Designing a minibinder against a YmaF family protein

The target is a YmaF family protein from Eubacteriaceae, or possibly one domain of it. Its site combines strands, which carry Ile61, His62, Phe63, Arg79 and Met81, with loops bearing Pro66, Phe84 and Ile89. It offers greasy side chains, a positive charge and backbone groups available for hydrogen bonding.

Target sequence: MGKKNPIYCHNHYIQGKTTFNNEHYHTYHDKTVKMITTKNHHIHLIDSKTSKDDEHIHYIIHFTGPPIHCSKGHYHSYRGMVSFNDGHIHCYSGYTSIE

The binder is a helical protein of 94 residues that initially meets the site mainly through its first two helices.

Starting binder: GGGLSKAERKLREAARIFRREMEELRRRARKAVEEGKEAEALDAIMQVLSILLTFTIKNYEKLAKKALEEWREVMEEVLREMEDLYRRLFGSLN

Predicted structure:
Amino acid sequence: MGKKNPIYCHNHYIQGKTTFNNEHYHTYHDKTVKMITTKNHHIHLIDSKTSKDDEHIHYIIHFTGPPIHCSKGHYHSYRGMVSFNDGHIHCYSGYTSIE
Amino acid sequence: GGGLSKAERKLREAARIFRREMEELRRRARKAVEEGKEAEALDAIMQVLSILLTFTIKNYEKLAKKALEEWREVMEEVLREMEDLYRRLFGSLN
Repeated sequence: MGKKNPIYCHNHYIQGKTTFNNEHYHTYHDKTVKMITTKNHHIHLIDSKTSKDDEHIHYIIHFTGPPIHCSKGHYHSYRGMVSFNDGHIHCYSGYTSIE
Repeated sequence: GGGLSKAERKLREAARIFRREMEELRRRARKAVEEGKEAEALDAIMQVLSILLTFTIKNYEKLAKKALEEWREVMEEVLREMEDLYRRLFGSLN
């Protein structure tokens, strides 16, 4: 958390696009759904789905990394793979909004 | 013969991408733990676990019986490694 204790419940926004595979990519945009506090850090759960492109979607379930602090607050990183749908997968990576 | 159906070729391609990305993230986790970089290590561990979670929740029930056993073996191996890395980084969380 940027400046400190106590940690208040909050969410972040995600947005981006997946890797290009199988002649297309998807976009995603959503808000994190839960904040999970550990002893020294907090992280967020992403439970989302991609845009519908090429007549299908993929799902994203992701626990972010811990806070990355900056002058305007903090953000979290994520990197993973979407669910296997329509016979293929895509990768994704990014950073949440600063909150 | 020797040919694979279109569906089998797509599945093998997906498995290859999965294996490549998973091994890269596991390597990143191992390096971060070796260097004592707590935040980076936790981040990499969560990335690995998130991939397992996605496929387990969204794909597990659709796999053929043999593929289910292979997935279970991969999951157990990766989970064991992530648990070991976490313990080495944060000490006695047995």

Every structure and effect described here comes from computational prediction, and no binding has been measured. Each round makes two swaps in the template, the best design so far, and compares the result with it.

Round 1 makes Leu11Gly and Asn59His, and predicted affinity falls sharply. The binder's Leu11, in the first helix, rests against the target's Phe84, whereas glycine only grazes the target's Gly87. In a binder loop, His59 still touches Phe84 but lacks the hydrogen bond that Asn59 makes to its backbone. That lost bond and glycine's tendency to loosen a helix are both plausible causes.

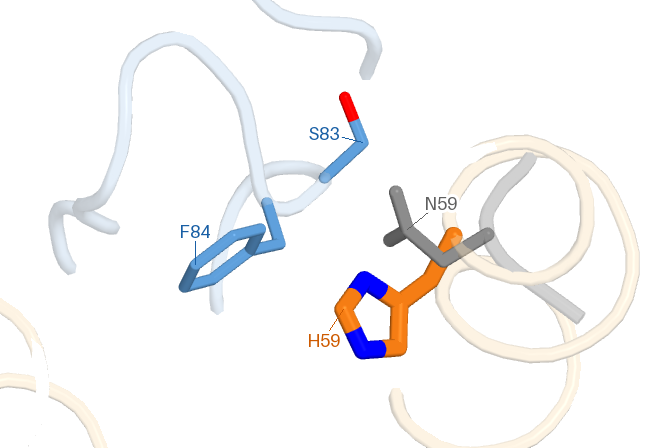
Asn59His beside the target's Ser83 and Phe84, with the old side chain in gray, the new one in orange and target residues in blue, as in all the close-ups. Here and below, any dashes link polar atoms that lie close in one sampled model; the description keeps to bonds found in a majority of the models.

Round 2 pairs Asp43Pro with Ile51Met and is predicted to be severely damaging. Both sit in the second helix, where Asp43 hydrogen bonds to the target's Ser77 and Ile51 lies against its Gly80 and Met81. The variant cannot be placed reliably, so its contacts are unknown. Proline cannot replace aspartate's side-chain bond and may also distort the helix.

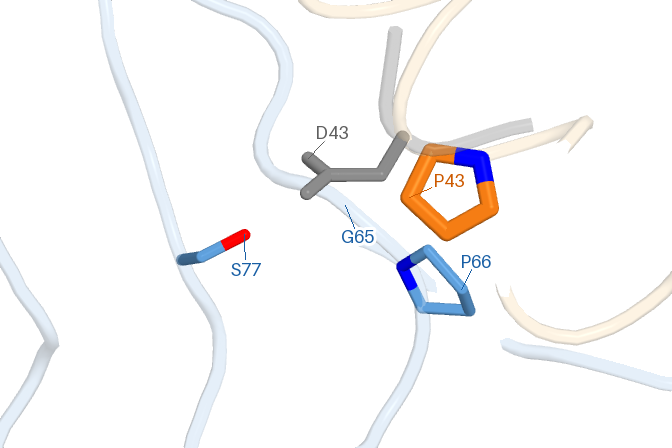
Asp43Pro laid onto the template's pose, near the target's Gly65, Pro66 and Ser77.

With Ser50Tyr and Ile51Ser in round 3, predicted affinity drops steeply. The binder's small Ser50 nestles against the target's His62 and hydrogen bonds to the backbone of its Phe63. No dependable pose emerges, but tyrosine may be too large for that space, while serine at 51 offers little nonpolar surface to the target's Met81.

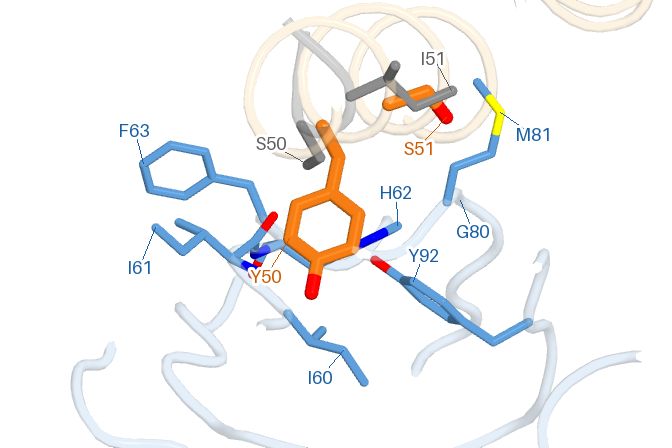
Ser50Tyr and Ile51Ser laid onto the template's pose, near the target's His62, Phe63, Gly80 and Met81.

Round 4 introduces Glu38Ile and Gln47Leu, a pair predicted to be very damaging. In the template's second helix, Glu38 has no lasting contact and Gln47 leans on the target's Arg79. The variant's position on the target is uncertain. Leucine may be a poorer neighbour for a charged arginine than polar glutamine is.

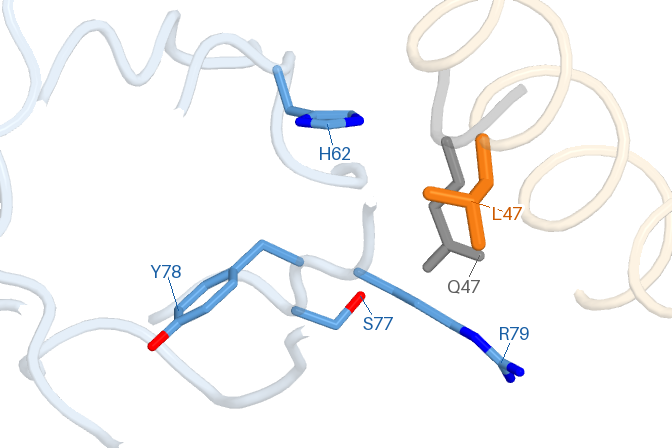
Gln47Leu with the target's His62, Ser77, Tyr78 and Arg79.

In round 5, Leu11Lys and Leu53Ala are predicted to be advantageous. Lys11 only brushes the target's Phe84 and Gly87, and Ala53, in the second helix, keeps just a faint touch on the target's Ile61 and Phe63, where leucine packed. Lighter contacts do not explain the gain, though both new residues suit a helix and alanine might ease crowding. This variant becomes the template.

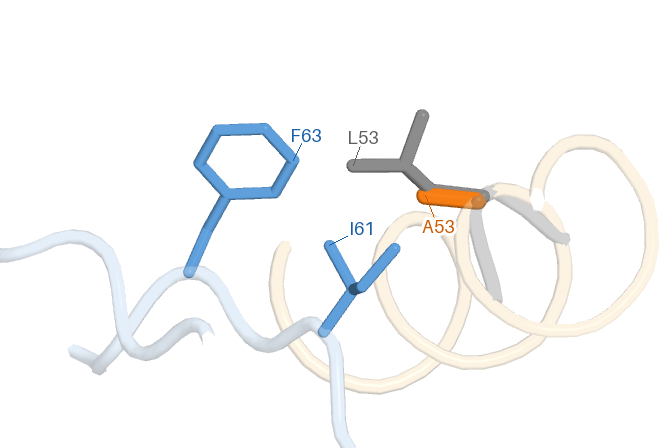
Leu53Ala facing the target's Ile61 and Phe63.

Round 6 combines Ala14Phe with Gln47Leu, and predicted affinity falls a long way. Ala14, in the first helix, fits against the target's Phe84 and Ile89, probably leaving little room for a ring. As in round 4, replacing the glutamine beside the target's Arg79 coincides with an unreliable pose. That casts suspicion on Leu47, although it is never tried alone.

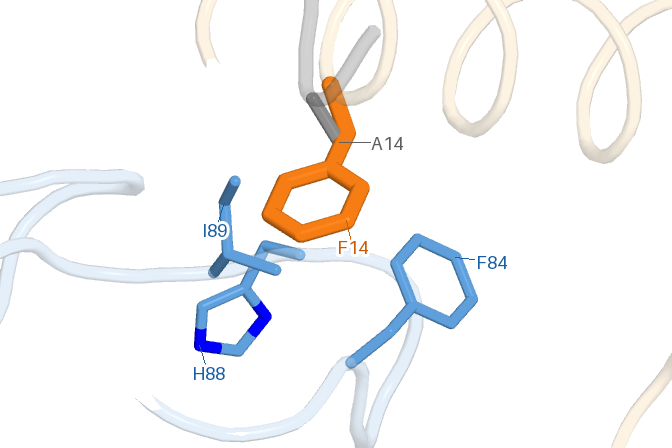
Ala14Phe laid onto the template's pose, near the target's Phe84, His88 and Ile89.

Round 7 brings Lys65Glu and Glu70Asn, and predicted affinity rises. Neither position, in the third helix and the following loop, holds a steady target contact before or after. Elsewhere, the binder's Phe18 gains the target's Ile89, and its Tyr86 and Phe90 reach the target's His41 and Asn40, respectively. Other contacts go, including the bond from the binder's Lys10 to the target's Asp86 backbone. The benefit appears indirect, perhaps from how the helices settle, and both swaps join the template.

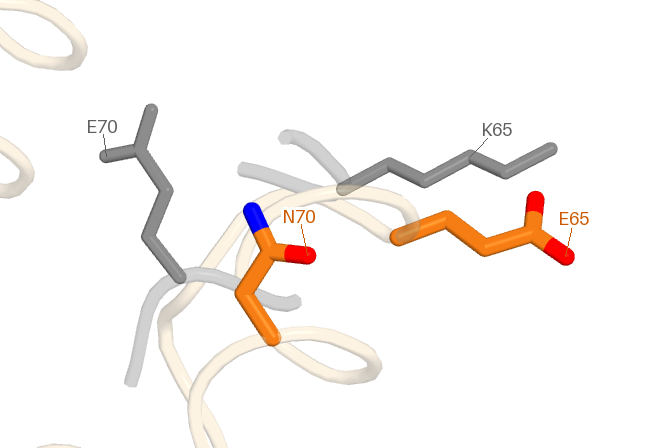
Lys65Glu and Glu70Asn, with no target residue close enough to be drawn.

Phe90Trp and Ser92Ala, tried in round 8, are predicted to be damaging. In the fourth helix, Phe90 lies against the target's Asn40 and His41, but the larger tryptophan finds no stable contact. Position 92 stays clear of the target either way. The binder's Leu42 also loses the target's Pro66, and although some earlier contacts return, they apparently do not compensate.

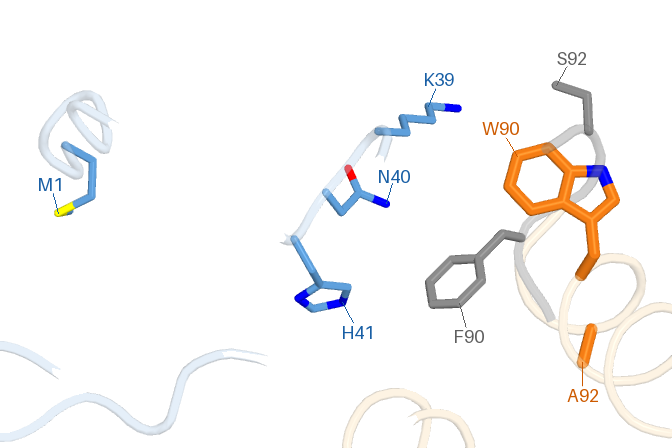
Phe90Trp and Ser92Ala, shown with the target's Lys39, Asn40 and His41.

Round 9 tests Gly3Leu with Ala39Leu, and predicted affinity falls. Position 3, in the binder's opening loop, has no steady contact in either form. In the second helix, Leu39 packs against the target's Pro66, which alanine scarcely reaches. That is a reasonable nonpolar match, but the binder's Tyr86 loses its hydrogen bond to the target's His41, which may offset it.

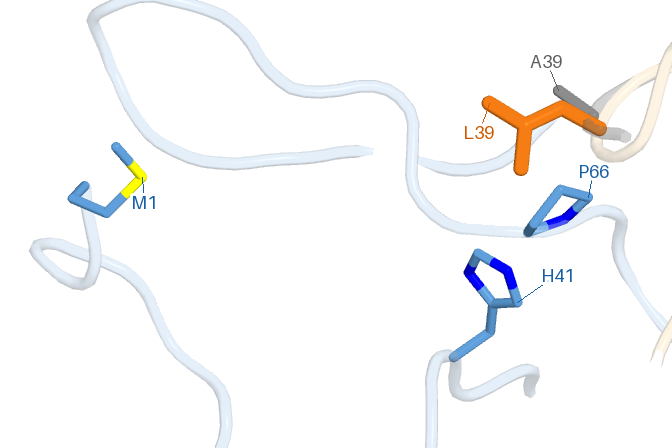
Ala39Leu near the target's His41 and Pro66.

Round 10 puts Ala39Leu with Leu42Ile and is predicted to be strongly damaging. Leu39 again reaches the target's Pro66. One helical turn along, Leu42 touches both the target's His41 and Pro66, while isoleucine keeps only Pro66. The binder's Met46 also leaves the target's Thr64. Isoleucine branches closer to the backbone, which may suit this spot and the helix less well.

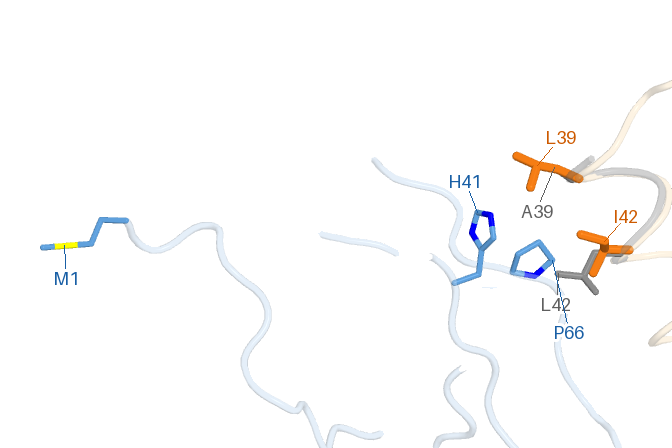
Leu42Ile and Ala39Leu beside the target's His41 and Pro66.

For Ala39Leu and Glu76Pro in round 11, predicted affinity rises. Leu39 makes the same Pro66 contact, and position 76, in the fourth helix, has no steady contact before or after. The binder shifts on the target: its Lys10 gains a salt bridge and a backbone hydrogen bond with the target's Asp86, while its Ile57 and Lys58 give up contacts with the target's Ile61 and Tyr59. Rounds 9 and 10 show that reaching Pro66 is no guarantee of improvement, so proline may help by reshaping the binder, though neither swap is tested alone. Both are carried into the template.

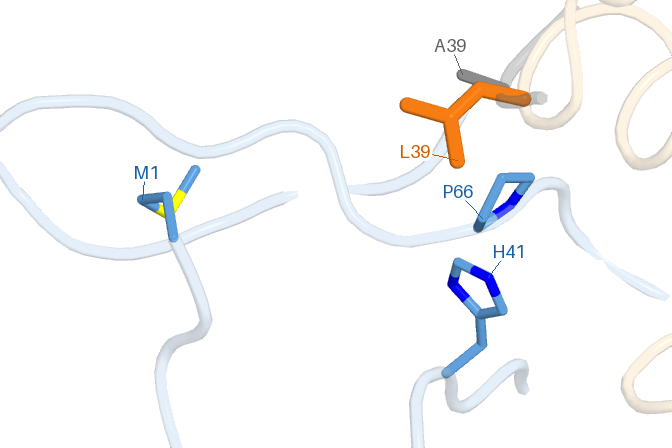
Ala39Leu with the target's His41 and Pro66.

Round 12 makes Leu49Lys and Ala64Leu, and predicted affinity falls heavily. In this template, Leu49 in the second helix and Ala64 in the third both press on the target's Phe63. Lys49 hardly meets that ring, Leu64 lies against the target's Phe84 instead, and the binder's Tyr60 also moves from Phe63 to Phe84. The binder's Ser50 loses its bond to the target's His62. Added charge and bulk seem to break up the nonpolar cluster around Phe63.

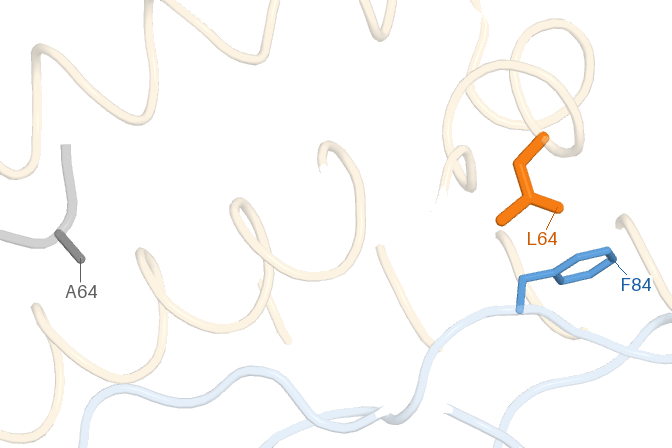
Ala64Leu near the target's Phe84, with the old binder laid onto the new pose.

The swaps of round 13, Ser50Asn and Phe90Val, are predicted to be highly damaging. Asparagine preserves serine's hydrogen bonds to the target's His62 and Phe63 backbone, yet the binder's nearby Leu49 and Ala53 lose their hold on the target's Phe63 and Ile61. Phe90, which rests on the target's Phe84 in this template, gives way to a valine with no lasting contact. Both crowding at 50 and the missing ring could contribute.

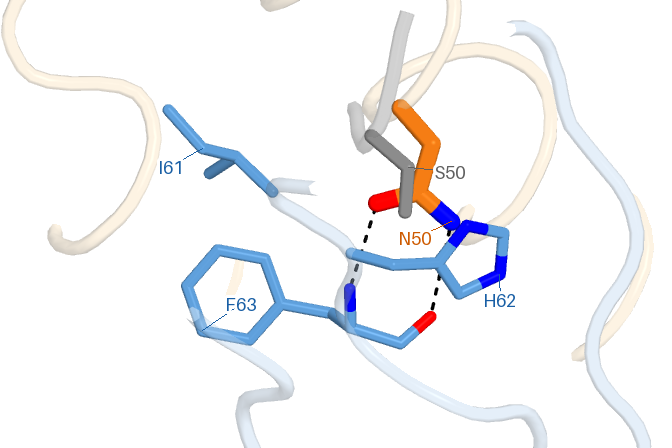
Ser50Asn against the target's Ile61, His62 and Phe63.

Round 14 tries Ile17Leu and Ile51Tyr, and predicted affinity drops markedly. Ile17, in the first helix, packs against the target's Ile89, which leucine only skims. Tyr51 keeps isoleucine's contact with the target's Met81 and adds its Gly80, but the binder moves, and its Lys10 loses the target's Asp86 and Gly87. The altered side-chain shapes may prevent the first helix from seating as before.

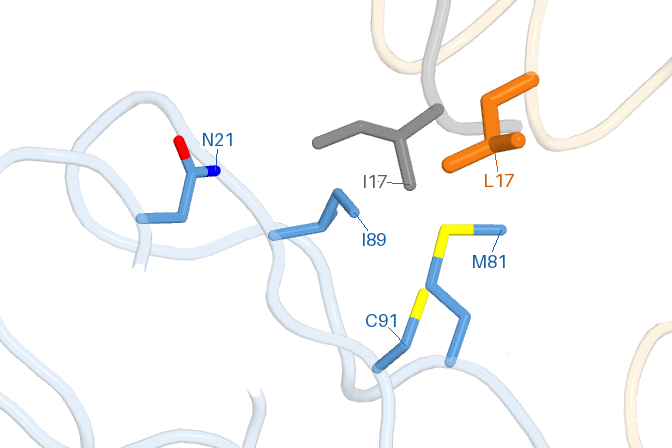
Ile17Leu near the target's Met81, Ile89 and Cys91.

In round 15, Arg28Met accompanies Ser50Asn, with a large fall in predicted affinity. Arg28, in the first helix, sits close to the like charge of the target's Arg79, so a neutral methionine that barely reaches it should relieve repulsion. Asn50 again keeps the hydrogen bonds, but the binder's Met46 loses the target's Ile43, Phe63 and Thr64. Nearby packing suffers in both asparagine variants, suggesting that even a modest enlargement at 50 is hard to accommodate.

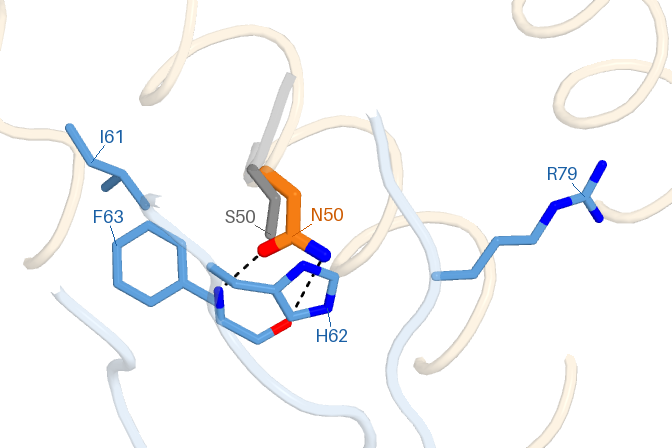
Ser50Asn with the target's Ile61, His62, Phe63 and Arg79.

Round 16 combines Met46Val and Ala53Trp, which are predicted to be severely damaging. From the second helix, long, flexible Met46 spans the target's Ile43, Phe63 and Thr64, all of which valine merely grazes. Trp53 meets Phe63 in place of alanine's partner, the target's Ile61. The pose moves, and the salt bridge from the binder's Lys10 to the target's Asp86 breaks. Too little reach at 46 and too much bulk at 53 are likely explanations.

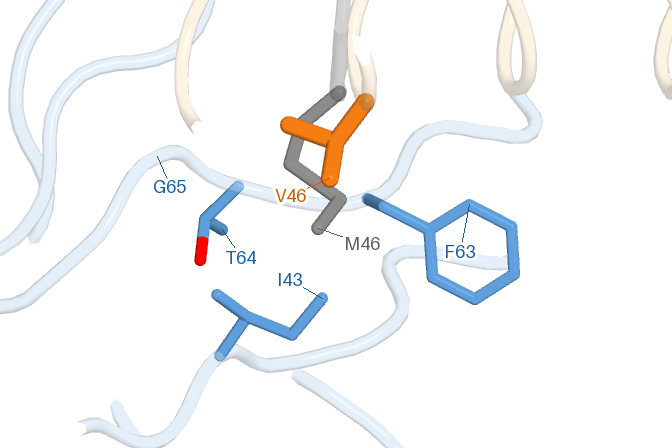
Met46Val facing the target's Ile43, Phe63, Thr64 and Gly65.

With Ser50His and Thr54Phe in round 17, predicted affinity falls steeply. Thr54, in the second helix, hydrogen bonds to the target's Ile61 backbone and touches its Ser83. Phenylalanine adds packing there but cannot supply that side-chain bond. His50 bonds to the backbone of the target's Ile61 and Phe63 while losing the bond to His62. The binder's Leu49, Ala53 and Phe55 all lose contacts, as though the two rings prop the helix away.

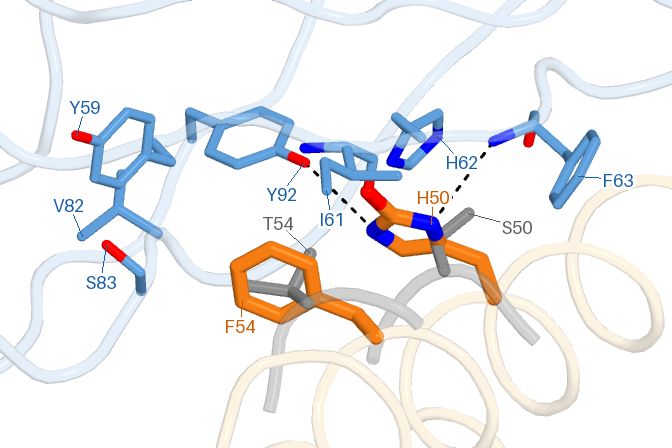
Ser50His and Thr54Phe near the target's Ile61, His62, Phe63, Val82 and Ser83.

Round 18 introduces Gln47Arg and Ser50Arg and is predicted to be very damaging. No trustworthy pose is found. Arg47 would put a positive charge where glutamine meets the target's Arg79, and Arg50 would need far more room than serine takes beside the target's His62 and Phe63.

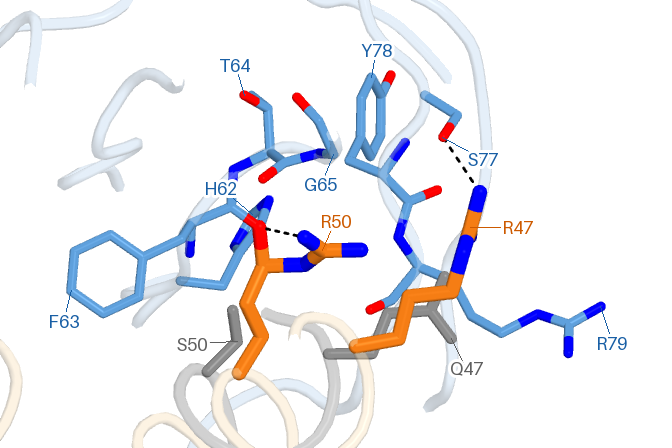
Ser50Arg and Gln47Arg with the target's His62, Phe63, Ser77 and Arg79.

The best design is the template from round 11, carrying Leu11Lys, Ala39Leu, Leu53Ala, Lys65Glu, Glu70Asn and Glu76Pro. Its predicted affinity is far above that of the start, and its interface is modelled with confidence. Its third helix also lies on the target, with the binder's Glu61 forming a salt bridge to the target's Lys34, and its Glu65 and Leu68 touching the target's Ile36.

Final binder: GGGLSKAERKKREAARIFRREMEELRRRARKAVEEGKELEALDAIMQVLSILATFTIKNYEKLAEKALENWREVMPEVLREMEDLYRRLFGSLN

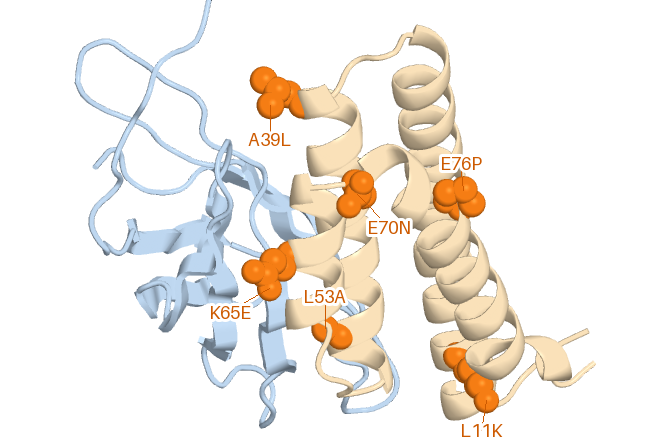
The whole final complex, with the target in pale blue, the binder in pale orange and side chains that differ from the start as orange spheres.

Because the swaps come in pairs, what this target wants is inferred from patterns. The predictions favor a closely seated second helix, with small, polar Ser50 and Thr54 bonding to the target's strand from Ile61 to Phe63, and a small Ala53 between them. Around the target's Phe63 they favor the nonpolar reach of the binder's Met46 and Leu49, with a compact Ala64. Elsewhere on the binder, they favor Leu39 and Leu42 by the target's Pro66, Ile51 on its Met81, Ala14 and Ile17 against its Ile89, and Phe90 on its Phe84.

The favored polar partners are the binder's Asp43 for the target's Ser77, its Lys10 for the target's Asp86, and its Glu21, Glu24 and neutral Gln47 around the target's Arg79. The predictions argue against enlarging binder positions 14, 50 and 54, putting large rings at 51 or 53, shortening 46, and placing positive charge at 47 or 49. They also favor looking beyond the direct contacts, since improvements here can accompany swaps that do not touch the target, while added packing often comes with losses elsewhere.